# Side-chain changes in a minibinder against a GNAT acetyltransferase

A phenylalanine on one helix of the target offers a hydrophobic patch amid charged side chains and tyrosine-bearing loops. The target is a GNAT-family acetyltransferase from Acidobacterium capsulatum, and a 92-residue minibinder meets it with two helices. All structures and binding effects here come from computed models of the interface, not from measurement.

Target sequence: MWTLREATSADYNGFYHLDQQCFPPGIAYSRADFRAFLSQPHSIALLAEGATGALLGFILAGQRRRGELHYGYVVTIDVAESARRQGVGRALLFAVEKHLREEGLASIRLEVAVDNLAAQQFYEREQYRPIGRIPRYYMDKIDALVLEKSLL

Starting binder: DLFLDALAEDLLEAFRSDPEKAEFIKYRMLRLFRHYLSMNGADTPEARKRFEEILRKYLSMAPKSEEEREEVAREAIEEIRRLIEEAFAAAR

Here is the predicted structure of the unmutated complex.
């Protein structure tokens, strides 16, 4: 059985290692990138921890603005291969959505690679819908879909 | 500022890397920059284009000693800091 908790700086190295397992070198973030993201105002970092303290997954999120729009944003959500299909990703996402809704945000957005069909199916089931596309976003080769969900 | 520190570390890693790896790091830096500007409401196509131009300029210098790499990185970060300040001012 696993539980959710807020991350502390002691967890950041684990996030880096899991991210390296989940994403190829041109997409995965550096240790310094994680420190920078997690130092920002309104950053949200939650993790799923197994009974033995094993890191099963995490989510990094925060807030963004574009003109008059103010929305939540998922930086990344990573689930260890050994912990997949146990509802870890859904639980992490739901907890962030709840937090952002409680802070008064009306929507949440994220990007996903066009060739990451499993992630796209996951977000579709969670009521995310495409609203745009960013050409060659990953490694100057792979487009990103921009997905959005209403929090109202 | 931890964002500027992260960009400086990325530049130093890119300077130490072969061209293919340096290109991957550049695209990671572009994504990091977009995130930072978006957090502050300052993400525009113009700011992104100028950032990419700055990265091309400094990566093309290909400094070879660690002392040169550190100096080139400091110069690049100062130019990026000014770009960010201009972008934040324009977003107000």

Each step changes binder residues in the running best, initially the starting design.

## Step 1: E9→S and S38→N

E9→S with S38→N is predicted to make a looser binder than the starting design. On helix 1, serine cannot keep the glutamate's salt bridge to target R35. On helix 2, N38 rests against target R64, but the backbone hydrogen bond to target R65 is lost. Either loss could contribute, and neither change is kept.

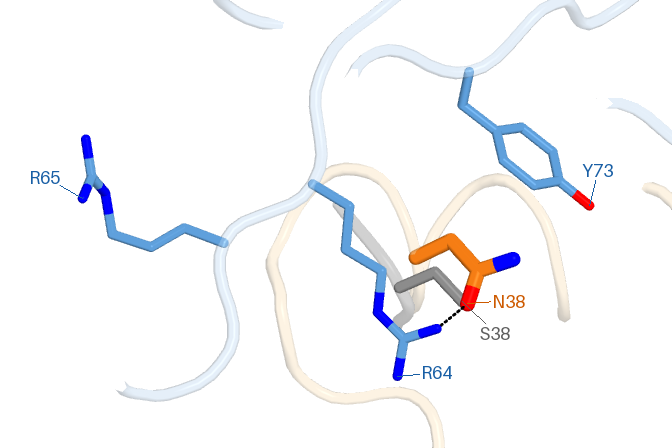
S38→N near target R64, R65 and Y73, with the old side chain gray, the new one orange and target residues blue. Throughout, dashed lines are the polar contacts of just the one model drawn; only those that persist from model to model count as bonds in the text.

## Step 2: D10→R and R31→I

If D10→R and R31→I are introduced, binding is expected to weaken greatly. Binder D10 starts near the like-charged target D33, while binder R31 hydrogen-bonds to target Y29 and the G26 and I27 backbone. The variant cannot be placed reliably on the target, so no new contacts explain the result. It is dropped.

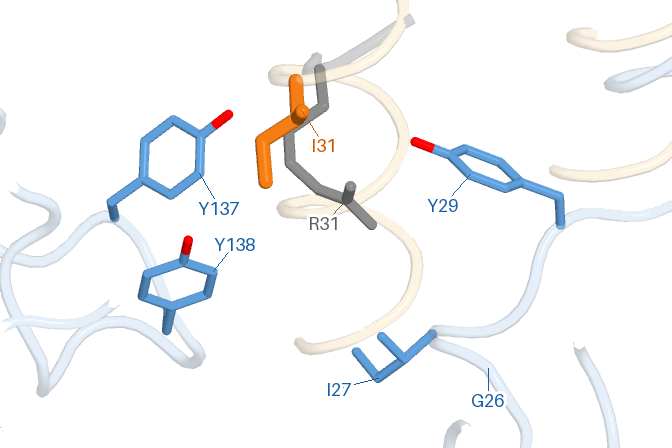
R31→I beside target G26, I27, Y29, Y137 and Y138.

## Step 3: R31→L and S38→G

The R31→L, S38→G variant is a far stronger predicted binder and becomes the running best. Leucine gives up the arginine's hydrogen bonds and touches only target Y137, while glycine retains the backbone bond to target R65. Binder K21, F24 and I25 gain contacts with target G26 or I27. Removing a long, charged side chain may let helix 2 settle against that loop, although the two changes cannot be separated.

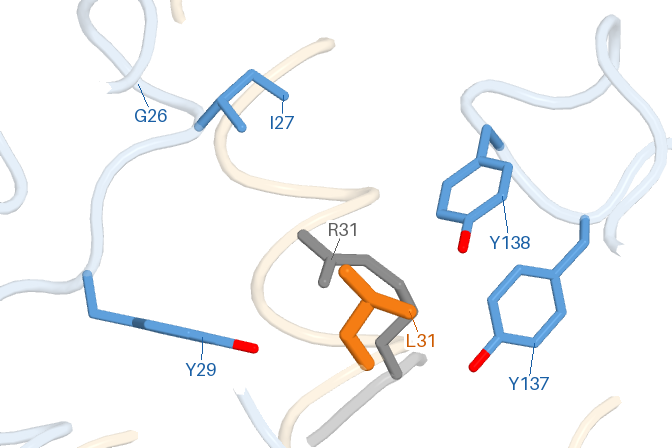
R31→L beside target G26, I27, Y29, Y137 and Y138.

## Step 4: D10→N and F24→N

Once D10→N and F24→N are made, the binder is predicted to grip more tightly than the running best. N10 keeps a hydrogen bond to target S30 and replaces the repulsion from target D33 with another. N24 leaves target M139 but bonds to the backbone of target P25. Neutral amides plausibly suit both the acid and the loop backbone, and both changes carry forward.

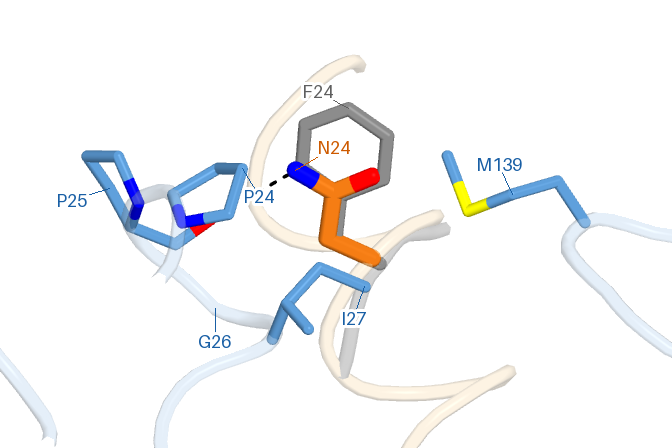
F24→N with target P24, P25, G26, I27 and M139.

## Step 5: L2→E, R16→S, R28→T and M39→V

With L2→E, R16→S, R28→T and M39→V introduced, the modelled binder becomes tighter, and all four are kept. Position 2 moves from target A36 to R35 and S39, bringing an acid near the arginine. T28 forfeits a salt bridge to target D33 but still contacts target Y29 and bonds to the G26 backbone.

V39 adds target P41 to the existing Q40 contact, and binder H35 gains a hydrogen bond to target R64. Position 16 has no lasting target contact before or after. No single change can take the credit.

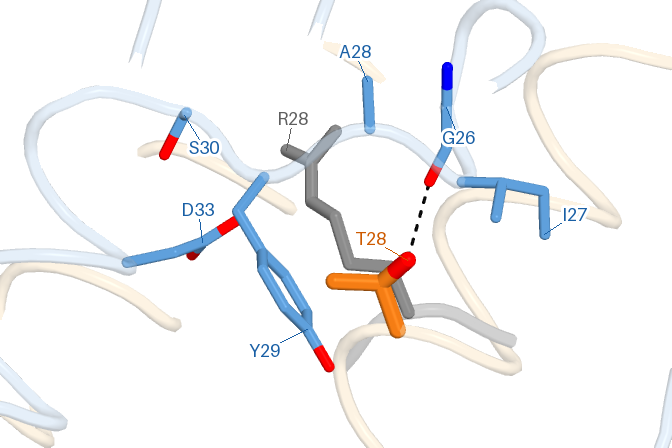
R28→T with the target's G26 to S30 segment and D33.

## Step 6: F3→M and E9→D

F3→M with E9→D likely leaves predicted binding neither tighter nor looser. Methionine lies against target A36 and Q40, whereas phenylalanine only grazes A36. The shorter aspartate loses the salt bridge to target R35. The effects may cancel or both be small, and the running best stands.

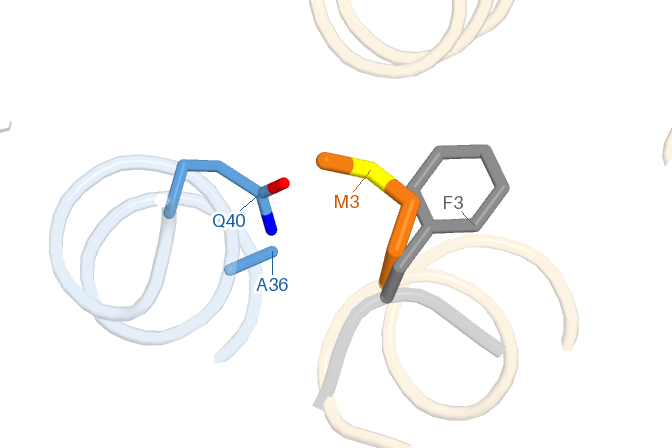
F3→M next to target A36 and Q40.

## Step 7: K21→R and N24→Q

If K21→R and N24→Q are introduced, computed binding weakens. Arginine loses the lysine's contact with target P25. Glutamine touches target P25 and G26 but lacks the asparagine's backbone hydrogen bond. Both changes preserve chemical character, which suggests that this loop is sensitive to side-chain length and shape. Neither is kept.

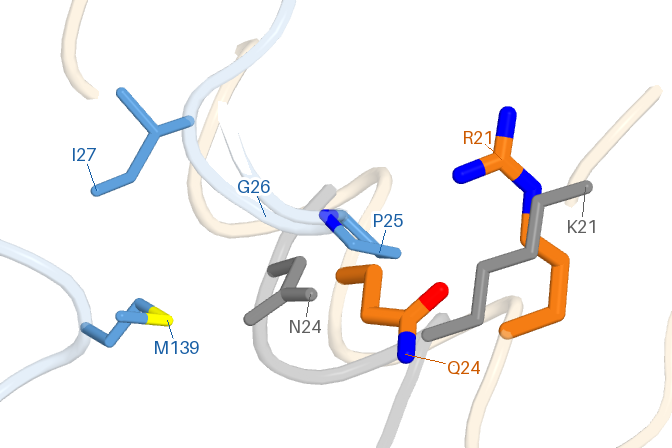
N24→Q and K21→R near target P25, G26, I27 and M139.

## Step 8: K21→E and L31→G

The K21→E, L31→G variant is predicted to be a much weaker binder than the running best and is discarded. E21 still touches target P25 despite the reversed charge, while G31 loses target Y137. Beyond that lost contact, a glycine in the middle of helix 2 may destabilize the helix, though the charge reversal could also matter.

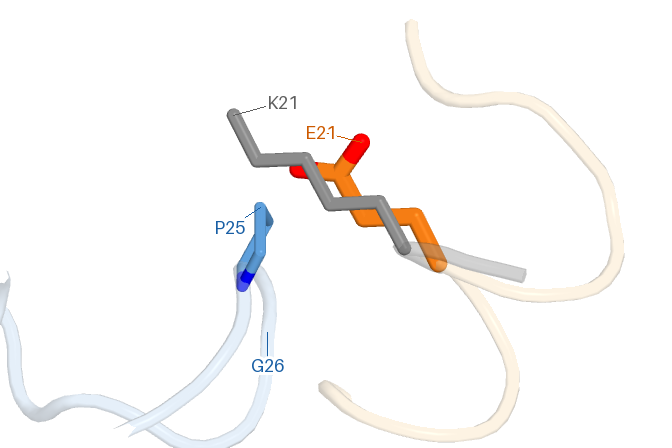
K21→E beside target P25 and G26.

## Step 9: L32→F and H35→N

Once L32→F and H35→N are made, the expected grip is far looser. F32 trades target F37 for A36. Where histidine packs against target F37 and hydrogen-bonds to R64, the smaller asparagine only brushes them. Target F37, the site's exposed phenylalanine, thus loses two close partners, a plausible cause of the decline. Both changes are rejected.

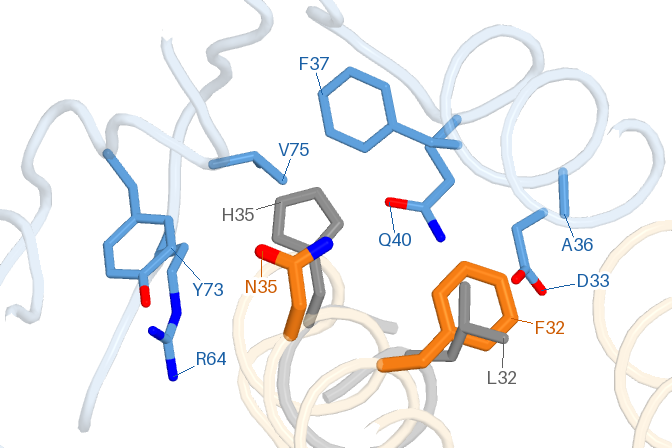
H35→N and L32→F among target D33, A36, F37, Q40, R64 and Y73.

## Step 10: A6→L and G41→P

Once A6→L and G41→P are introduced, the binder is predicted to become far weaker. Binder A6 sits against target A32, and binder G41, in a loop, skims target R65. The variant has no dependable pose and is dropped. Crowding by leucine or backbone strain from proline is possible, but neither can be read from contacts.

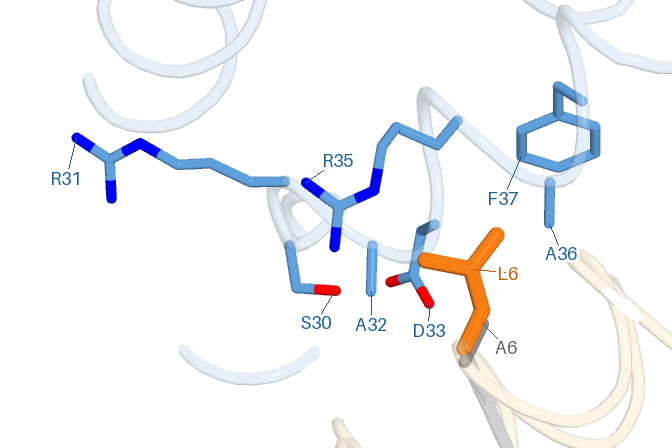
A6→L, with the variant laid onto the earlier design's pose, near target A32, D33, R35 and A36.

## Step 11: E2→R and L32→Q

E2→R with L32→Q is expected to give a looser binder than the running best. R2 brings a positive charge close to target R35. Q32 still touches target F37 and bonds to the D33 backbone, but puts a polar group where leucine offers a hydrophobic one. Repulsion and the cost of burying an amide could each contribute, and neither change stays.

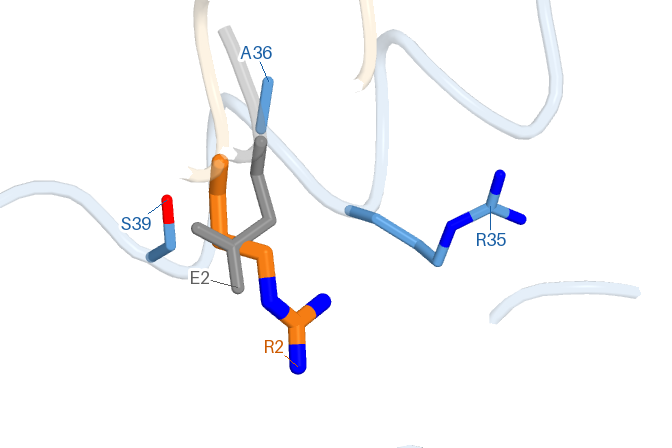
E2→R with target R35, A36 and S39.

## Step 12: E2→V and A6→R

If E2→V and A6→R are introduced, modelled binding weakens sharply. V2 keeps target S39 but loses R35. R6 spreads from target A32 onto R35 and A36, bringing like charges together, and binder E9 loses its salt bridge to target R35. Helix 1 appears less suited to that arginine, and the pair is set aside.

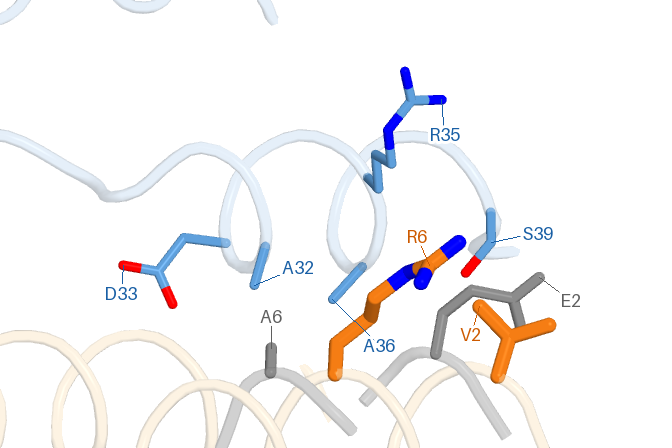
A6→R and E2→V facing target A32, D33, R35, A36 and S39.

## Step 13: N10→R and L31→A

The N10→R, L31→A variant is about level with the running best in predicted binding and is not adopted. R10 replaces a hydrogen bond to target D33 with a salt bridge and also bonds to the target A28 backbone. A31 no longer reaches target Y137. The new polar contacts may offset this loss, or leucine's packing may matter little.

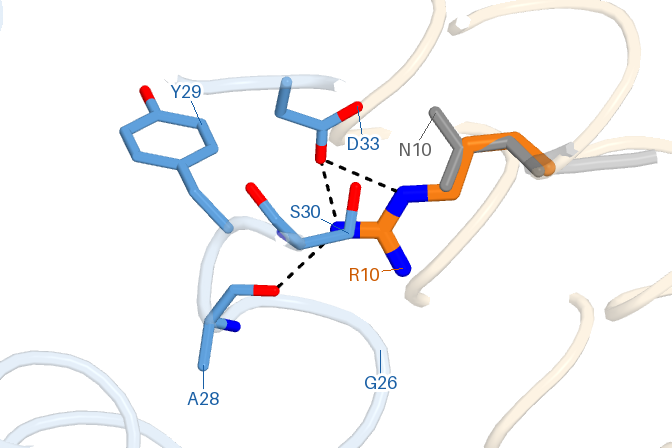
N10→R near target G26, A28, Y29, S30 and D33.

## Step 14: N24→L and Y27→K

Once N24→L and Y27→K are made, the binder is predicted to hold the target far more loosely. Leucine reaches target M139 but loses the bond to the P25 backbone. Lysine forms a salt bridge with target D140, yet gives up the tyrosine's contacts with target Y137 and Y138 and its bond to the D140 backbone. The new charge pair seems a poor exchange, and neither change is kept.

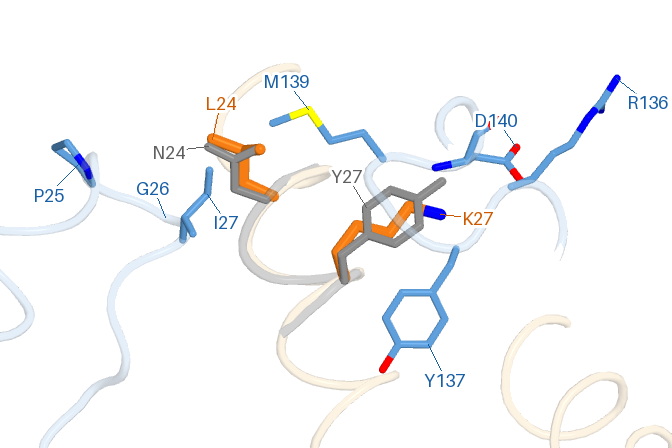
Y27→K and N24→L with target P25, G26, I27, Y137, M139 and D140.

## Step 15: K21→Q, Y27→F, L32→F and G38→M

With K21→Q, Y27→F, L32→F and G38→M introduced, the computed binder becomes weaker. Q21 leaves target P25. F27, lacking the hydroxyl, loses the bond to the target D140 backbone along with the Y137 and Y138 contacts. F32 retains target F37 and adds A36, while M38 swaps the backbone bond to target R65 for contact with R64. The lost hydrogen bonds may outweigh the added packing, and all four changes are dropped.

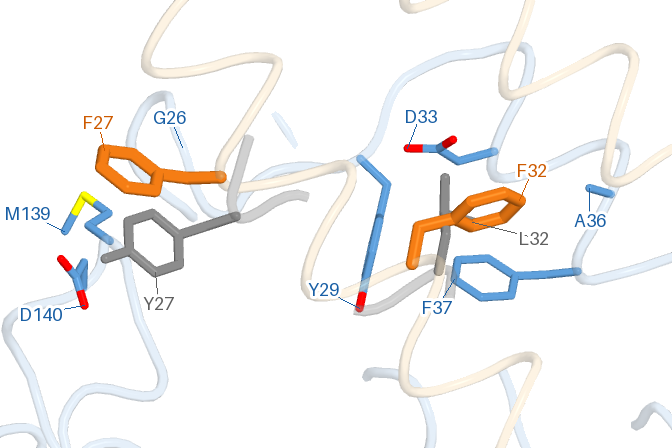
Y27→F and L32→F among target G26, D33, A36, F37, M139 and D140.

## Step 16: N24→F and R34→E

N24→F with R34→E is predicted to make a far looser binder. Restoring phenylalanine regains target M139 at the cost of the bond to the P25 backbone. E34 pairs with target R64, but turns a salt bridge with target E111 into repulsion and loses both packing and a hydrogen bond to target Y137. Either change could account for the decline, and both are discarded.

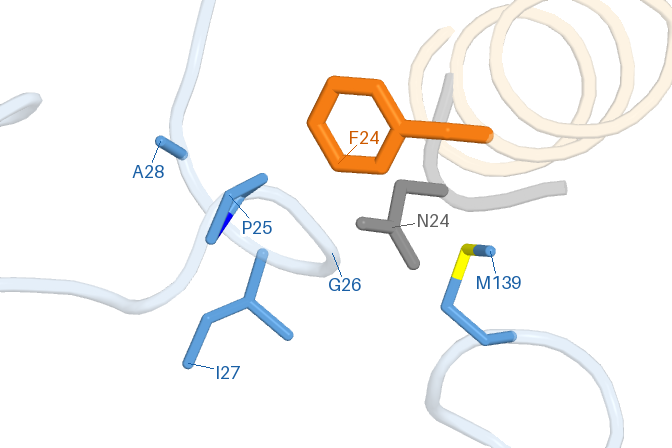
N24→F beside target P25, G26, I27, A28 and M139.

## Step 17: E2→Y and G41→W

If E2→Y and G41→W are introduced, binding is expected to weaken greatly. Tyrosine exchanges target R35 for A36, and tryptophan finds no stable partner on the target. The binder shifts, with its K21 and N24 losing their original holds on target P25. Added bulk or the loss of a flexible loop glycine may cause the shift. Neither change is retained.

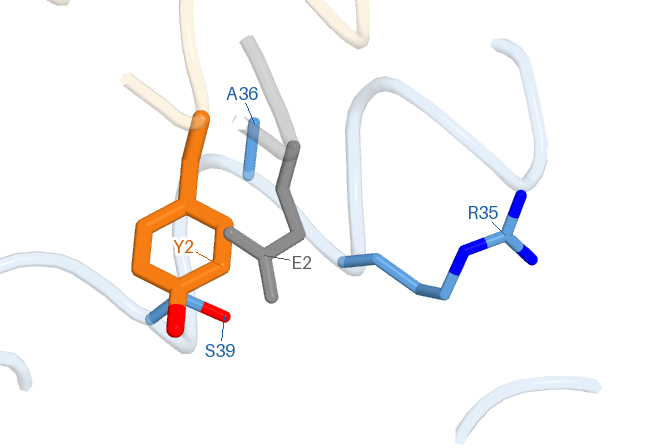
E2→Y with target R35, A36 and S39.

## The resulting design

The best design is the one from step 5, which carries L2→E, D10→N, R16→S, F24→N, R28→T, R31→L, S38→G and M39→V. It is predicted to bind far better than the starting design, with a confidently modelled interface.

Final binder: DEFLDALAENLLEAFSSDPEKAENIKYTMLLLFRHYLGVNGADTPEARKRFEEILRKYLSMAPKSEEEREEVAREAIEEIRRLIEEAFAAAR

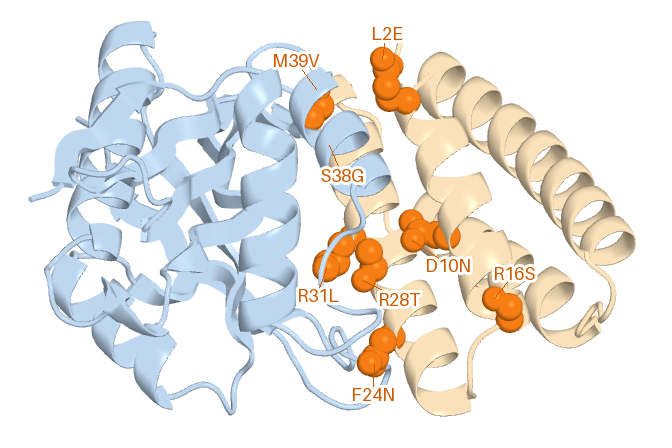
The final complex, with the target pale blue, the binder pale orange and side chains that differ from the start as orange spheres.

## What this target wants from a binder

Because changes always come in groups, preferences at single positions are inferred. Helix 2 carries most of the interface. Here the predictions favor binder N24 and T28 bonding to the backbone of target P25 and G26, with binder K21 alongside. They also favor binder Y27 across target Y137 to D140, binder R34 between target E111 and Y137, and binder L32 and H35 against target F37. Position 31 suits leucine and may tolerate alanine, while a small residue at 38 preserves the backbone bond to target R65.

On helix 1, the predictions favor glutamate at position 2 near target R35, alanine at 6, and a hydrogen-bond donor such as asparagine at 10 opposite target D33. They argue against positive charge near target R35, larger side chains at binder positions 6, 24 and 38, glycine or isoleucine at 31, and proline or tryptophan in place of the binder's G41.